Interviewer: What surface does the binder cover on this target, a polyhydroxyalkanoic acid system protein from Planctomycetia?

Designer: A largely hydrophobic patch of loops and neighbouring helices and strands, with positive charges at its edge. The structures and all effects on binding are computed, not measured.

Interviewer: The target sequence is MPKVSVHVAHDKQPDDALAIVQPALEKTVRDFQGRDLEVDWQDTRGTFSFKSMAFTIKGHVAIQDEAVVVDIDLPFAAMMFKEKAEKALKKNISRAFEQA

The starting binder, with 84 residues, is SLEEFFKKAIANFITSVYKELKNEGIKVSESIEEILYYFKNGEYEKLKKALKKILKQAKKKGAPEEIIEMLEELIDIAKELIKQ

Structure prediction before any mutation:
Amino acid sequence: MPKVSVHVAHDKQPDDALAIVQPALEKTVRDFQGRDLEVDWQDTRGTFSFKSMAFTIKGHVAIQDEAVVVDIDLPFAAMMFKEKAEKALKKNISRAFEQA
Amino acid sequence: SLEEFFKKAIANFITSVYKELKNEGIKVSESIEEILYYFKNGEYEKLKKALKKILKQAKKKGAPEEIIEMLEELIDIAKELIKQ
Repeated sequence: MPKVSVHVAHDKQPDDALAIVQPALEKTVRDFQGRDLEVDWQDTRGTFSFKSMAFTIKGHVAIQDEAVVVDIDLPFAAMMFKEKAEKALKKNISRAFEQA
Repeated sequence: SLEEFFKKAIANFITSVYKELKNEGIKVSESIEEILYYFKNGEYEKLKKALKKILKQAKKKGAPEEIIEMLEELIDIAKELIKQ
């Protein structure tokens, strides 16, 4: 099963990093015409899911001391979106931390 | 467009599933042409029904678990297309 894994460095406190990452994730979901985004945070780790077209996309976000790590499980049929997803996610998260 | 990309992704995935079935020597009752026709013409209930039949045949013929997972993914896609 194809996976997307993105690491973005940050220098924020955990709560501040979480507040920055949430909108960046929401923007990435919108970039892929996503709907029904659900995020369940437990401290600094979150699980999320959304739907895009006929795909159900699930993933995990972890706010570490010096980096944000996002992992997405792509359906087999969505493998051709892997590079697009990696680029969009990295761009949106990086920009969010730069503008904070 | 993203929708065109989406449709191409599904058509390619259908083709890949049939290649894997052929590689394993597993013959199924619906042809790739029938499945692609249902998908391309929005016959999503027929698509779902045919895929479920193919899944049952593949399981009976001892298809590898990966092929079973691919067929289950296709069935899930068909279910979502029906909801739209």

How do they meet?

Designer: Binder helix 1 runs across target F32, M53, F55 and F76 to F81. Helix 4 lies alongside, reaching from target P75 to R35 and K51.

Interviewer: The first step is A9S, in helix 1. Is that variant a stronger binder?

Designer: Yes, it is predicted to be stronger. Serine keeps alanine's contact with target M80 and adds a hydrogen bond to the backbone of A77, which probably helps. Binder N12 also reaches M80. This becomes the current lead.

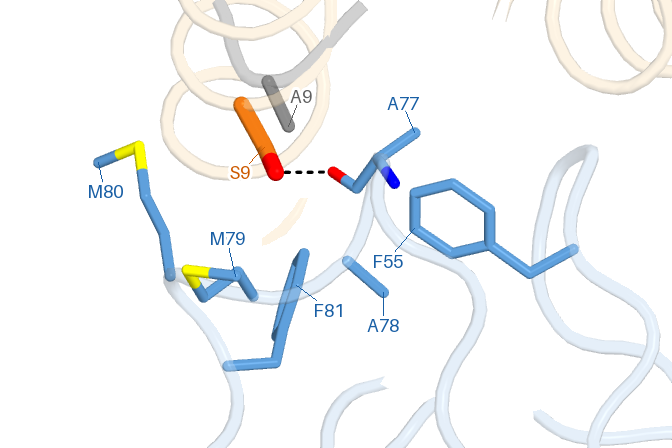
A9S near target A77 and M80, with the old side chain gray, the new one orange and target residues blue. Each close-up shows one of several predicted models, with close polar atoms joined by dashes; the discussion ignores those that don't recur across predictions.

Interviewer: Compared with the current lead, does I77M in helix 4 improve binding?

Designer: No, predicted binding declines. The isoleucine rests against target F55, whereas the methionine variant cannot be placed reliably. A stiff, branched side chain may suit that ring better than a flexible one.

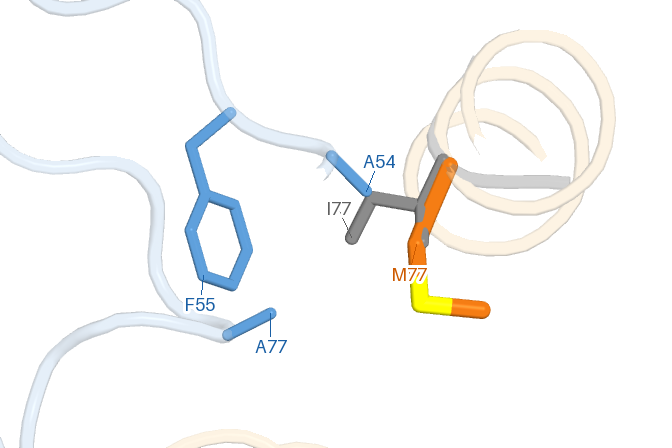
I77M beside target A54, F55 and A77.

Interviewer: What happens when helix 1 carries F13M?

Designer: Predicted binding deteriorates sharply. The phenylalanine lies against target F76 and A77. With methionine the binding arrangement is uncertain, so there are no dependable contacts to explain the drop.

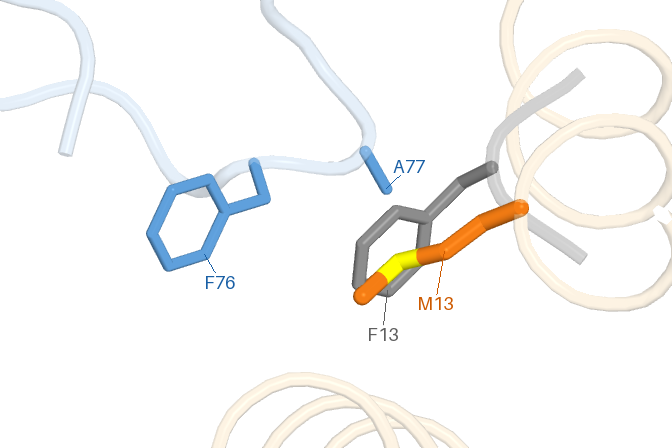
F13M beside target F76 and A77.

Interviewer: Does F13S strengthen binding?

Designer: Yes, in the prediction it does. Serine still touches target F76 and A77, while binder E80 gains contact with target K51 and binder N12 loses M80. A small residue may let the loop settle closer, though that doesn't explain why phenylalanine beats methionine. The current lead now carries A9S and F13S.

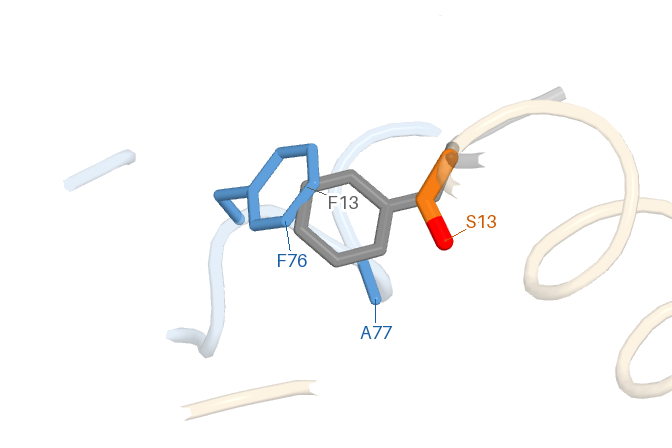
F13S beside target F76 and A77.

Interviewer: If F6N were made in helix 1, would binding suffer?

Designer: Yes, it is expected to suffer badly. The ring spans target M53, A54 and F55, and the asparagine variant finds no convincing position on the target. A short, polar amide is probably a poor cover for that greasy surface.

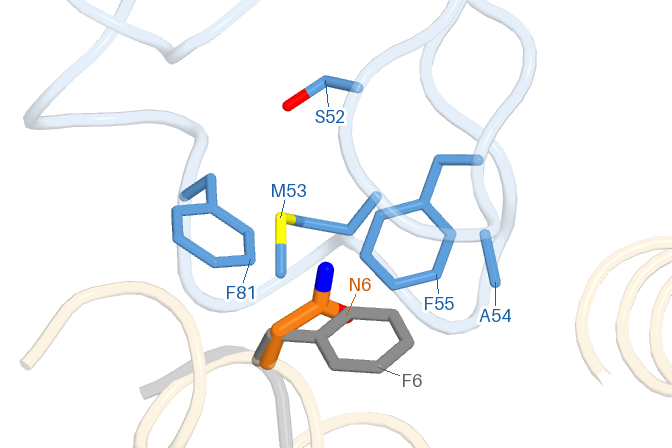
F6N near target M53, A54 and F55.

Interviewer: Is the F5Y variant, one position earlier, a stronger binder?

Designer: No, it is modelled as weaker. Tyrosine keeps the contacts with target M80, F81 and K84 and even hydrogen-bonds to the M80 backbone. Perhaps the extra bulk, or the cost of taking a hydroxyl out of water, outweighs that bond.

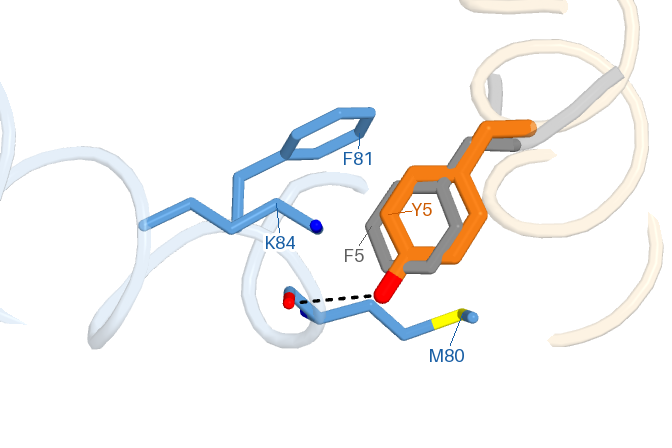
F5Y beside target M80, F81 and K84.

Interviewer: Does V17N, further along helix 1, improve on the current lead?

Designer: No, computed binding declines. Valine touches target F76 in the current lead, while asparagine makes no lasting contact. Binder N12 regains M80, but binder E80 loses its close fit against K51. Giving up a nonpolar neighbour for F76 is a plausible cost.

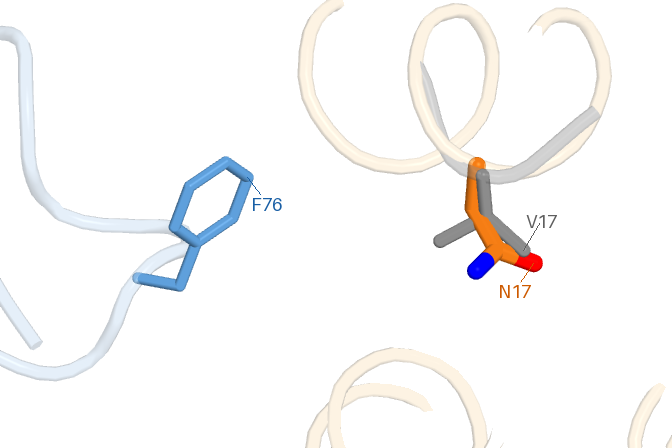
V17N near target F76.

Interviewer: What happens with L2Q, at the start of that helix?

Designer: Predicted binding deteriorates. Leucine sits against target F32 and Q33, and glutamine trades that for a hydrogen bond to Q33. Binder F5 also loses target K84, and binder S9 its bond to A77. Hydrophobic cover seems worth more here than a polar link.

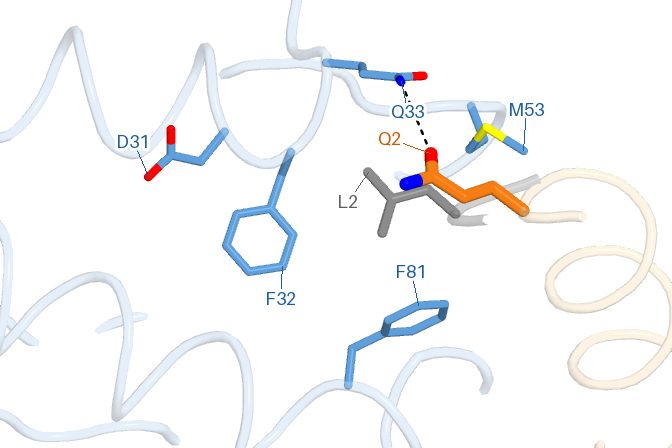
L2Q near target F32 and Q33.

Interviewer: Does F6W strengthen binding?

Designer: No, binding is predicted to weaken. Tryptophan keeps target M53 and reaches F81 but gives up A54 and F55, and binder E80 fits less closely against K51. With the asparagine result, this suggests the site wants both phenylalanine's greasiness and its size.

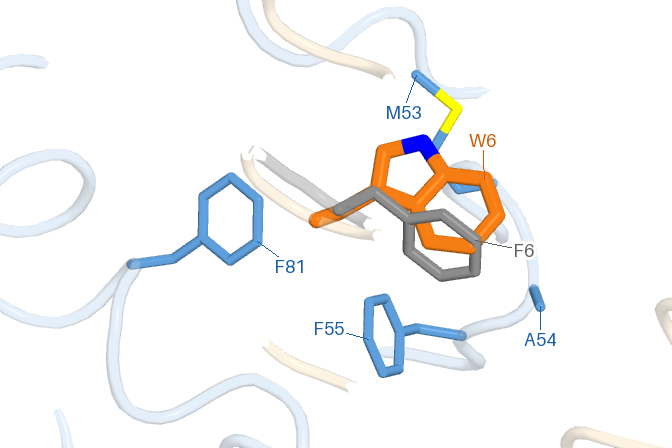
F6W among target M53, A54, F55 and F81.

Interviewer: Would binding suffer with F5L?

Designer: No, it is actually expected to improve. Leucine holds on to target M80 and F81 and lets go of K84. Considering tyrosine too, a smaller, wholly nonpolar side chain seems to fit best. F5L joins the two serines in the current lead.

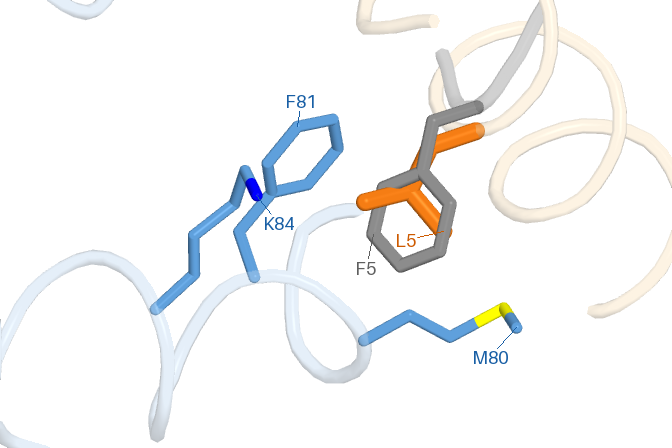
F5L beside target M80, F81 and K84.

Interviewer: Is the S9Q variant a stronger binder?

Designer: No, it is predicted to be far weaker. Serine nestles against target M80 and bonds to the A77 backbone, but with glutamine no trustworthy complex emerges. A spot that takes alanine or serine probably lacks room for a long side chain.

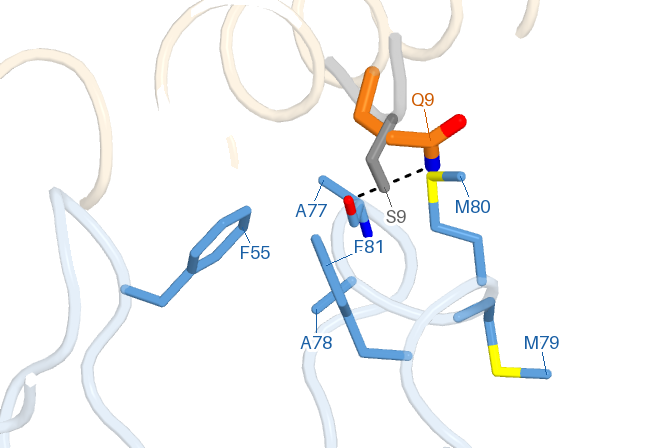
S9Q near target A77 and M80.

Interviewer: Does E20M in helix 1 improve on the current lead?

Designer: No, computed binding is on a par. Neither side chain touches the target consistently. Binder S9 loses its bond to A77 without an evident penalty, so that bond may not be the whole story at position 9. The mutation is not kept.

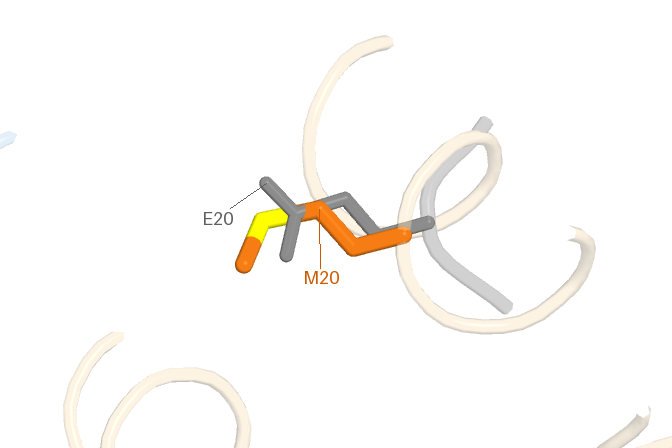
E20M, with no target residue close enough to be drawn.

Interviewer: What happens with S16D, one turn back?

Designer: Predicted binding stays level. Neither serine nor aspartate keeps hold of the target here, so the added charge probably faces water. Serine stays.

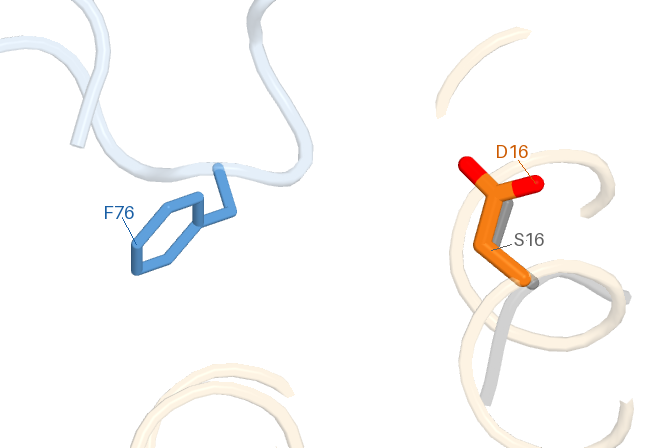
S16D near target F76.

Interviewer: Does M70D in helix 4 strengthen binding?

Designer: No, modelled binding stays about the same. Both residues touch target F76. Tolerating a change from greasy to charged suggests that this contact is peripheral. The current lead keeps methionine.

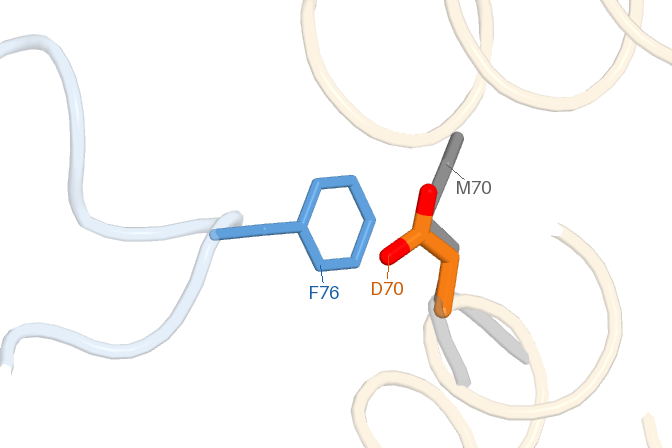
M70D beside target F76.

Interviewer: Would binding suffer with E73F, in the same helix?

Designer: Yes, it is predicted to suffer heavily. Glutamate lies against target P75 and F76 and hydrogen-bonds to the backbone of F76 and A77. The phenylalanine variant has no reliable placement. Its ring cannot accept those bonds, which probably anchor the binder to the loop.

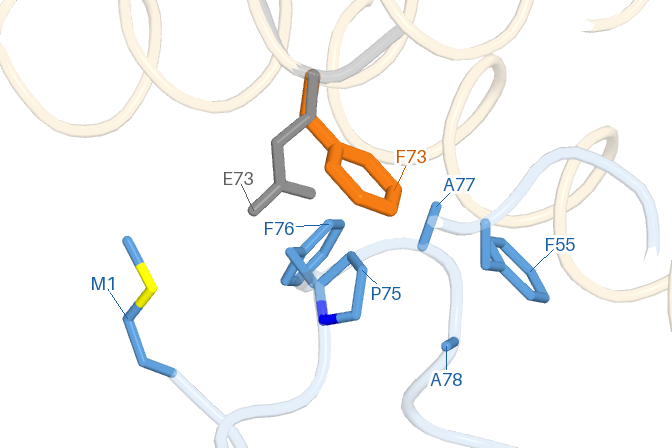
E73F laid onto the earlier design's pose, near target P75, F76 and A77.

Interviewer: Is the I10V variant, in helix 1, a stronger binder?

Designer: Yes, it is predicted to be stronger, and it is kept. Valine retains the contact with target F55, and binder S9 gains a hydrogen bond to the backbone of target M80. Trimming one carbon may let the helix sit closer.

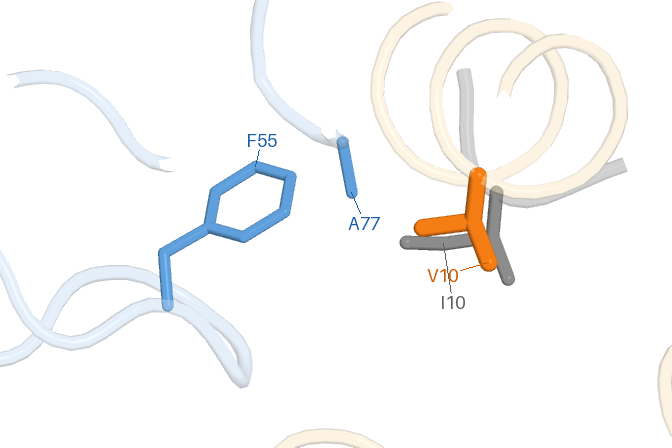
I10V beside target F55 and A77.

Interviewer: Which design is best overall?

Designer: The one carrying F5L, A9S, I10V and F13S. It is predicted to bind far better than the start, with a confidently modelled interface.

Its sequence is SLEELFKKSVANSITSVYKELKNEGIKVSESIEEILYYFKNGEYEKLKKALKKILKQAKKKGAPEEIIEMLEELIDIAKELIKQ

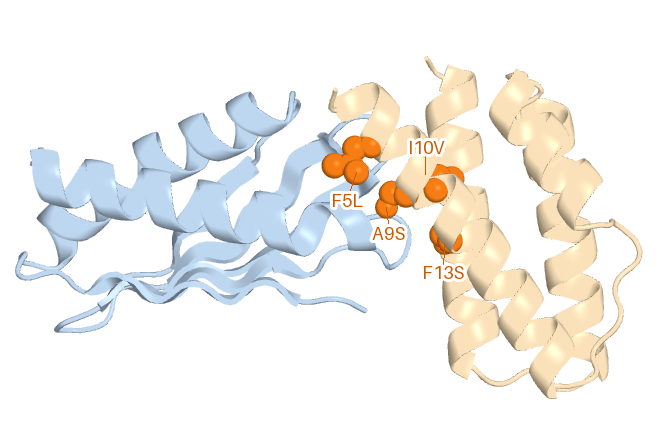
The whole final complex, with the target pale blue, the binder pale orange and side chains that differ from the start as orange spheres.

Interviewer: So what does this target want from a binder?

Designer: The predictions favor closely fitted hydrophobic side chains: binder L2 against target F32, L5 against M80 and F81, F6 across M53 to F55, and V10 and I77 against F55. Keeping binder V17 is favored too.

At the target's loop around A77, they favor small serines at binder 9 and 13, with S9 and E73 hydrogen-bonding to the target backbone. Binder E80 forms salt bridges with target R35 and K51, though no step tests it. Positions 16, 20 and 70 tolerate the mutations tried.

They argue against polar amides at binder 2, 6 and 17, larger rings at 5 and 6, glutamine at 9, methionine at 13 or 77, and phenylalanine in place of E73.